# Fitting a minibinder to a phage tail terminator protein

A protein surface that mixes hydrocarbon with charge poses an awkward problem: a binder gains by covering nonpolar groups, but pays for any polar group it buries without a partner. This site, on the phage tail terminator protein from Turicimonas muris, offered such a mixture across helices, strands and a loop.

Target sequence: MNFDINRVIEHIRGTCSSFEGRVAGAVQYAENALKTEENPDYPCAYVVLDNETAEDNVGMNEYDQKVNLTFSVIVFVANAELGDRRGQLMNDQIALLRPEVFKSLLRYSPDKSLFTPFEFESGSVIYMDAVRMIYSFDFSTSYRLAYDDTWQKVEQSDLAQYKQAQVDLLVNQTDPVTGIYSVGDK

Starting 68-residue minibinder: NNLGEEAGDLMILSPKVLRVALQQARQGNFSPETRKEMAKRVKKNLKYFEYDEESKKLIRKLIEALES

Structure prediction before any mutation:
């Protein structure tokens, strides 16, 4: 089951024009946060996978397990003016970005066949000083683990291939023998 | 104040970022030059910000992984 962060990044890049394409992933965030001494252009955002939490397997006959997945859109905004000591202008920037982020992500899915539409979980200020504010928008989605995701499926597929090879051998014999095809390996 | 000026470009590190960075460092996904610079910056970061105990543990593990 592959939750493609790159699709989410590209979606935000295409739908949240305020970032001007300055949306990146966890590796770039870690490098920018830990390596560089330069301020990147603001506003910018980073999409960071948080965790996965599995619920109980509830399948009675076949495996059926829900997995909840959370991720964050971590937004950086700069203090536009010296003297904004209460952070009013940075809070105003977040207030302008919030509806844009919500319209981009609420009910979006990078793959509707696998991942439930995104839901907003929480928003919080992670950090603020006179220069910048870092705000996290936290979202959730879920997917299911089913029989096709199990070792049991692998085992069944190996047996089916073996049985098909036995049938193929019987069919490919020259001059079909009456009855053999009906008594193949069952 | 010198401390404030030295911290001007530093970013506080969330547990989410720290866990991702640690995983990437353990997988060898940073070049030797990048690891060296990251370790330097993480140590500087630990000195200038107050972190909770979970974050401090992650930061120390990250430094260890970057310098290994």

All structures and changes in binding described here were computed from modelled interfaces, and none was measured. Each candidate was built on the template, meaning the best design so far, and compared with it. All substitutions were in the binder, which began without a reliable pose on the target.

## 1. I12Y + V20E + Q24M + E37A

The first candidate, I12Y + V20E + Q24M + E37A, came out behind in the prediction. It altered a loop residue, two positions in helix 1 and one in helix 2. Neither version had a dependable pose, so contacts could not explain the difference.

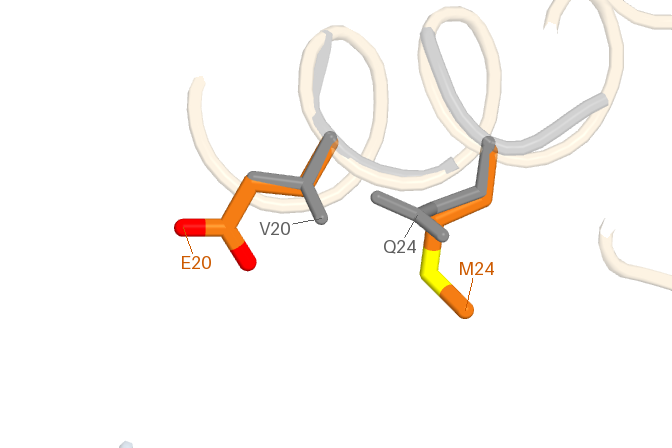
V20E and Q24M, with the old binder laid onto the new pose and no target residue near enough to draw; close-ups show old side chains gray, new ones orange and target residues blue. Here and below, any dashes link polar atoms that lie close in one sampled model; the description keeps to bonds found in a majority of the models.

## 2. L62I

L62I was predicted to bind worse than the template. It moved a branch point in a helix 3 side chain closer to the backbone, which helices generally tolerate less well. With the binder still unplaced, no interface explanation was available.

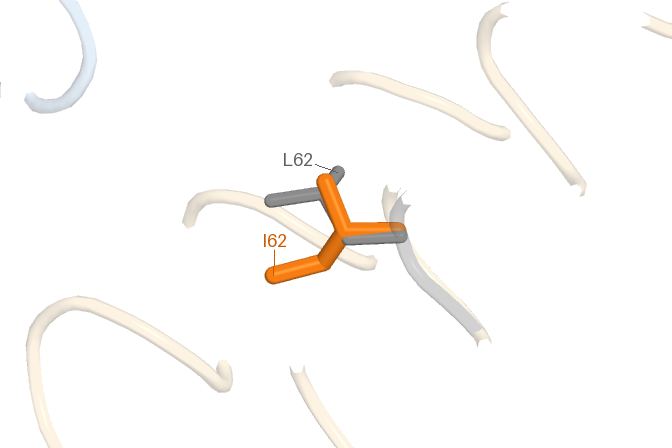
L62I, with the old binder laid onto the new pose and no target residue within drawing range.

## 3. V17F

With V17F, predicted binding improved greatly, and the candidate became the template. The binder now had a credible pose, with the new ring on helix 1 lying against target Y29, A30, A33 and L34. Alanines leave room on a helix surface, and phenylalanine probably filled a shallow nonpolar hollow that valine was too short to cover.

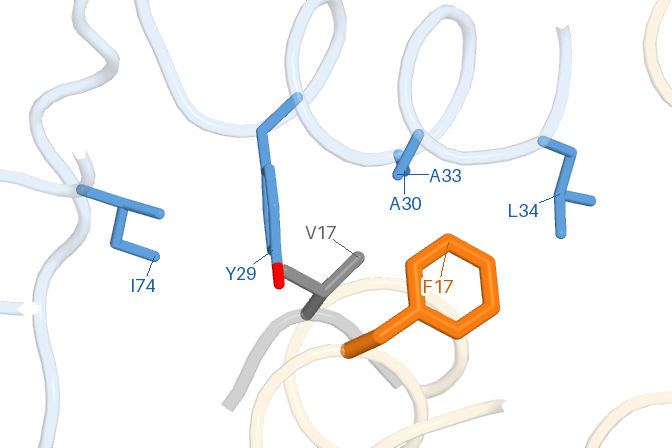
V17F with target Y29, A30, A33, L34 and I74.

## 4. I12Q + L13F + M38F + R41K

I12Q + L13F + M38F + R41K scored far below the template in the prediction, and the pose became uncertain. Binder I12 had rested on target Y127, L13 had grazed L34, and M38 had covered A30. Binder R41 had lain against target L34, hydrogen-bonded to its backbone and paired with target E37. Lysine keeps the charge but lacks arginine's broad hydrogen-bonding head, though any of the four substitutions could have been responsible.

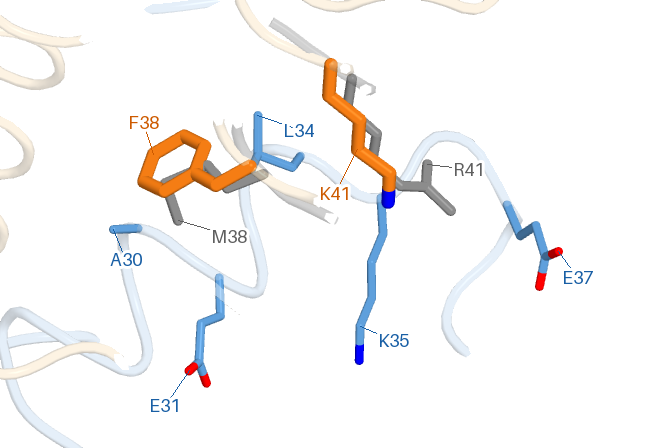
R41K and M38F with target A30, E31, L34, K35 and E37.

## 5. L13V + K16R + F17W + V42K

A much weaker binder was expected from L13V + K16R + F17W + V42K, which had no reliable pose. Binder K16 had formed salt bridges with target D50 and D138, hydrogen-bonded to S72 and lain against I74. Binder L13 and V42 had both brushed target L34. The larger ring at 17 might have crowded its hollow, or the charge at 42 might have sat badly beside leucine; the effects could not be separated.

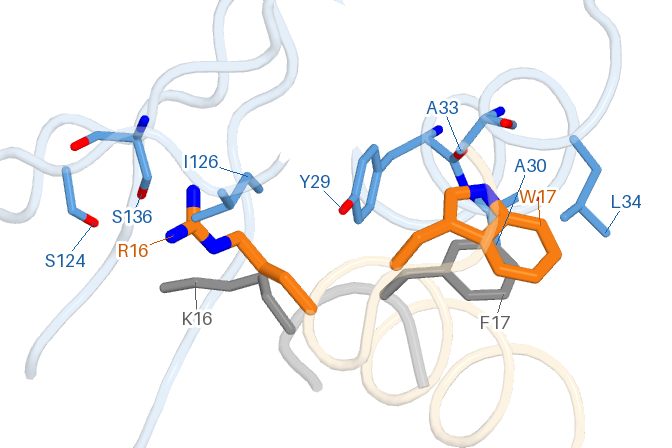
K16R and F17W, with the variant laid onto the earlier pose, near target Y29, A30, A33, L34 and I126.

## 6. Q24S

Q24S alone was expected to hurt badly. The helix 1 glutamine had packed against target A26 and V27, which serine scarcely reached, and binder T34 also lost contact with target E31. Glutamine is polar at its tip, but its methylene stem can cover nonpolar surface, and that reach seemed to matter here.

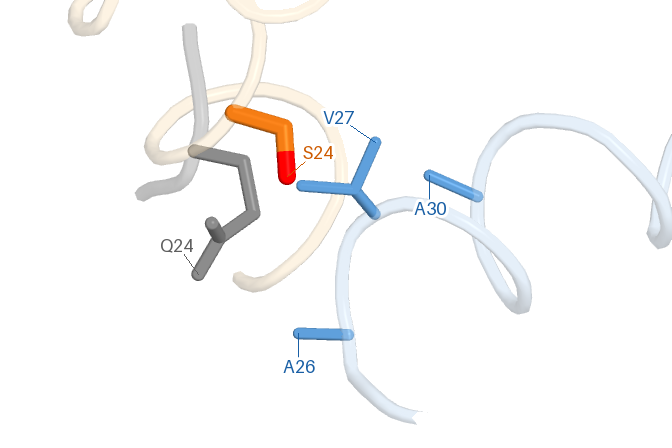
Q24S with target A26, V27 and A30.

## 7. I12L + S14D + Q24D + M38I

The prediction put I12L + S14D + Q24D + M38I far behind, without a trustworthy pose. Aspartates replaced binder S14, which had lightly touched target Y29 and I126, and Q24, which had covered A26 and V27. Carboxylates beside such nonpolar groups were plausibly costly. However, the side chains meeting target Y127 and A30 changed shape too, so the blame remained shared.

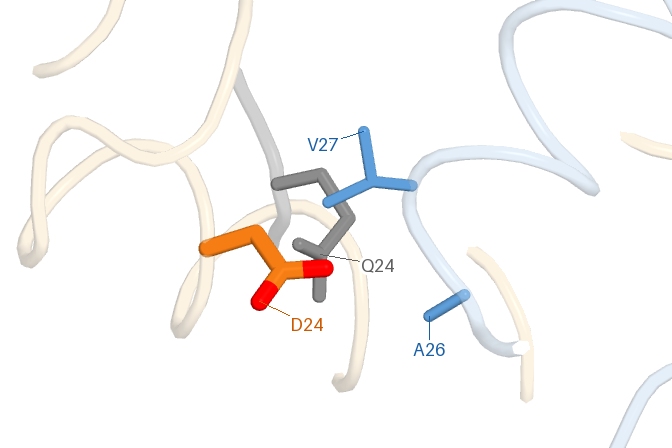
Q24D with target A26 and V27.

## 8. Q24W

Q24W was predicted to bind much worse. Glutamine's contact with target A26 and V27 gave way to no settled pose at all. Taken with the serine result, this suggested that the position needed a particular fit, with enough length to reach the target but without a bulky, rigid ring.

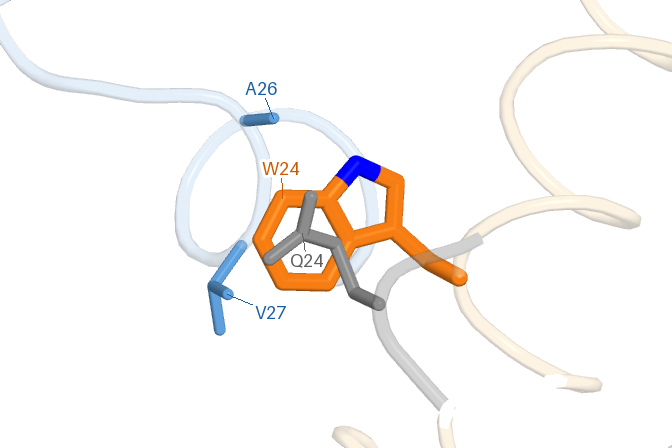
Q24W with target A26 and V27.

## 9. D9H + I12V + K16Q + M38K

For D9H + I12V + K16Q + M38K, predicted binding fell steeply and the pose was lost. Neutral glutamine could not reproduce the salt bridges from binder K16 to target D50 and D138, while M38K put a charge where methionine had covered target A30. Both were reasonable suspects, but neither was isolated. The loop also changed at I12, beside target Y127, and at D9, which had a backbone hydrogen bond with target T36.

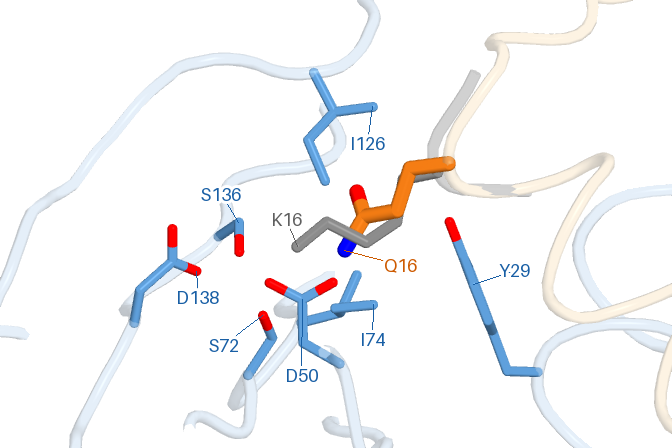
K16Q with target D50, S72, I74 and D138.

## 10. Q23M

Q23M came out behind the template in the prediction. Neither glutamine nor methionine made a lasting target contact from this helix 1 position, so the contacts left the loss unexplained.

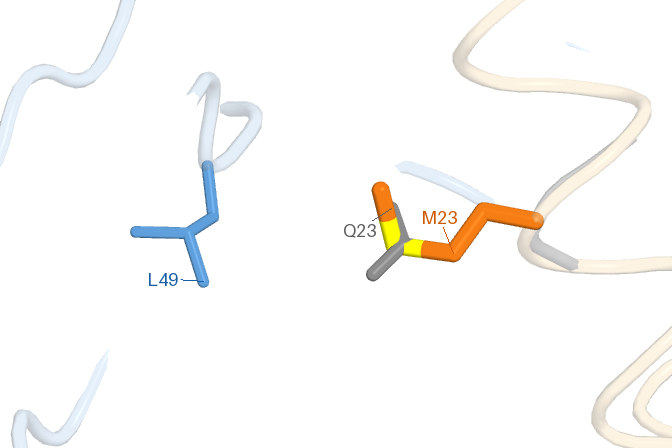
Q23M with target L49.

## 11. E5L + I12P + F17I + V20I

E5L + I12P + F17I + V20I was predicted to bind better and was carried forward as the template. The pose shifted. Binder I17 kept target A33 and L34, gave up Y29 and A30, and reached Y127, while I20 met the same A26, Y29 and V48 as valine had, with an extra carbon. In the loop, the previously unengaged position 5 now grazed target R85 and V131, and P12 only brushed I126 and Y127.

Binder M11 moved from target A33 to M128, and L13 and S14 settled onto target L34 and I126, respectively. Binder K16 lost target I74, and binder T34 lost target E31. A stiffer loop or fuller packing at 20 might have helped, but no single substitution could be credited.

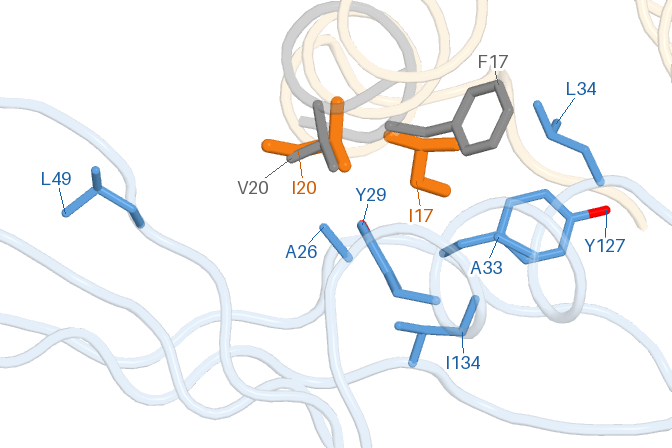
F17I and V20I with target A26, Y29, A33, L34 and Y127.

## 12. L5F + K16I + Q24Y + R41W

L5F + K16I + Q24Y + R41W was expected to be a far weaker binder and could not be placed reliably. Isoleucine removed the charge that binder K16 had offered target D50 and D138, along with its side-chain hydrogen bonds to S72 and S136. Binder R41 had lain on target L34 and paired with D129, though close to the like-charged R132. Any relief from removing that repulsion was apparently outweighed, perhaps partly by another large ring at 24.

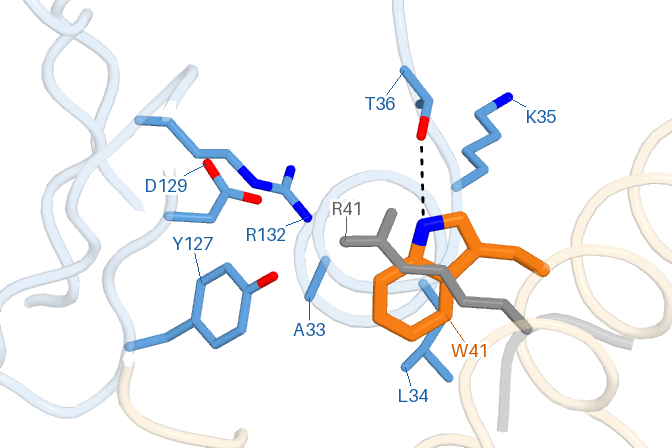
R41W with target L34, K35, D129 and R132.

## 13. K16R

On its own, K16R left predicted binding about level, and the template kept lysine. Arginine preserved the salt bridge to target D138, the hydrogen bonds to S72, S136 and Y29, and the packing on I126. The D50 salt bridge disappeared, while binder I17 gained contact with target I126. Either long cation seemed acceptable, making arginine an unlikely sole cause of the loss in candidate 5.

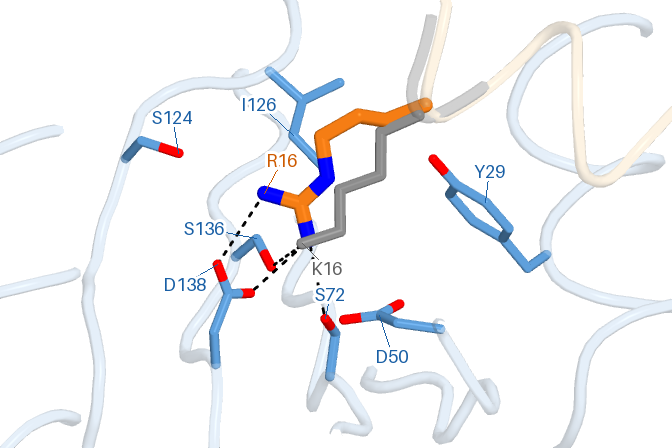
K16R with target Y29, D50, S72, I126, S136 and D138.

## 14. L10S + K16R + Q24N + E37Q

L10S + K16R + Q24N + E37Q fell far behind in the prediction, with no dependable pose. Since K16R alone had made little difference, suspicion fell on its companions. Binder L10 had packed against target D129, and binder E37 against target K35. Asparagine also shortened the side chain facing target A26 and V27, echoing the serine result without proving the same cause.

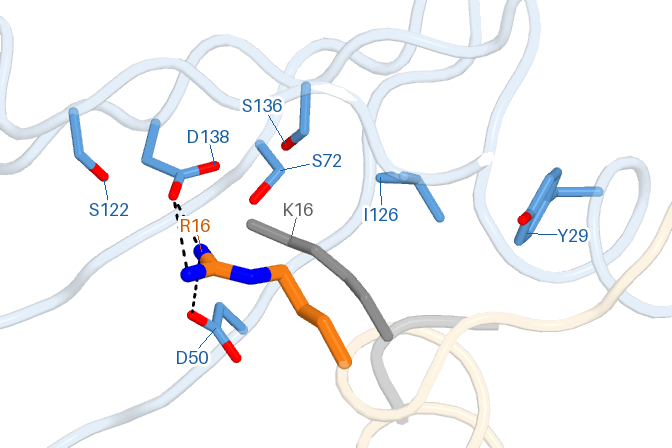
K16R, from the combined candidate, with target D50, S72, S136 and D138.

## 15. I17Y

I17Y was expected to help, and it became the template. Where isoleucine had touched target A33, L34 and Y127, tyrosine covered Y29, A30, A33 and L34 and hydrogen-bonded to the A30 backbone. It probably combined the fit seen with phenylalanine and a satisfied hydroxyl.

The pose shifted again: binder M11 left target M128 for A33 and T36, and binder D9 regained its backbone hydrogen bond with T36. Binder S14 lost target I126, and K16 lost its backbone hydrogen bond with target Y29.

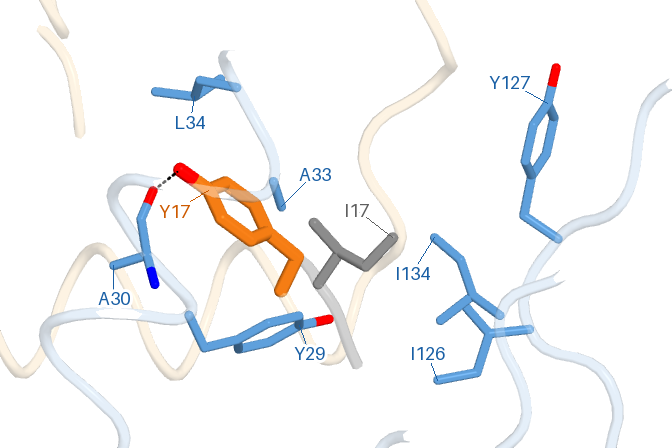
I17Y with target Y29, A30, A33, L34 and Y127.

## What this target wants from a binder

The best design came from candidate 15 and carried E5L + I12P + V17Y + V20I relative to the start. It had a confidently modelled interface and was predicted to bind far better than the original.

Final sequence: NNLGLEAGDLMPLSPKYLRIALQQARQGNFSPETRKEMAKRVKKNLKYFEYDEESKKLIRKLIEALES

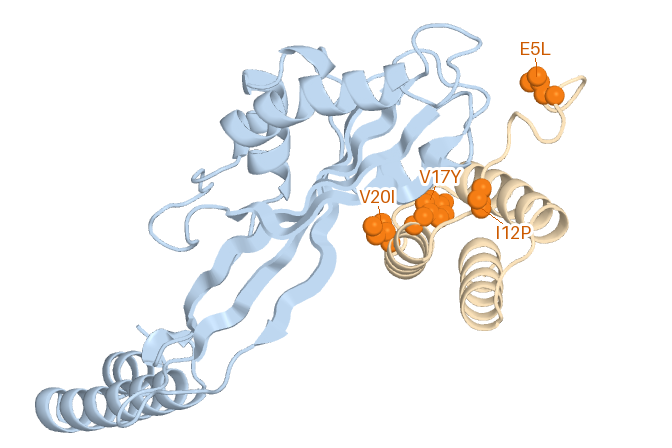
The final complex, with the target pale blue, the binder pale orange and side chains that differ from the start as orange spheres.

The predictions favored an interface centred on binder helix 1. Position 17 did well with an aromatic ring over target Y29, A30, A33 and L34, ideally with a hydroxyl for the A30 backbone. Position 16 suited lysine or arginine facing the acidic patch of target D50 and D138. Position 20 offered a branched hydrocarbon to target A26, Y29 and V48, and position 24 was best left as glutamine against A26 and V27.

Around this core, binder M11 and P12 met target Y127, binder F30 covered target V27, A30 and E31, and binder L13, M38, R41 and V42 surrounded target L34. Their individual contributions were not isolated.

The clearest things to avoid were a very short or very bulky side chain at 24. Removing the charge at 16, or placing new charges beside the nonpolar patch, also accompanied large predicted losses, though only in combination with other substitutions.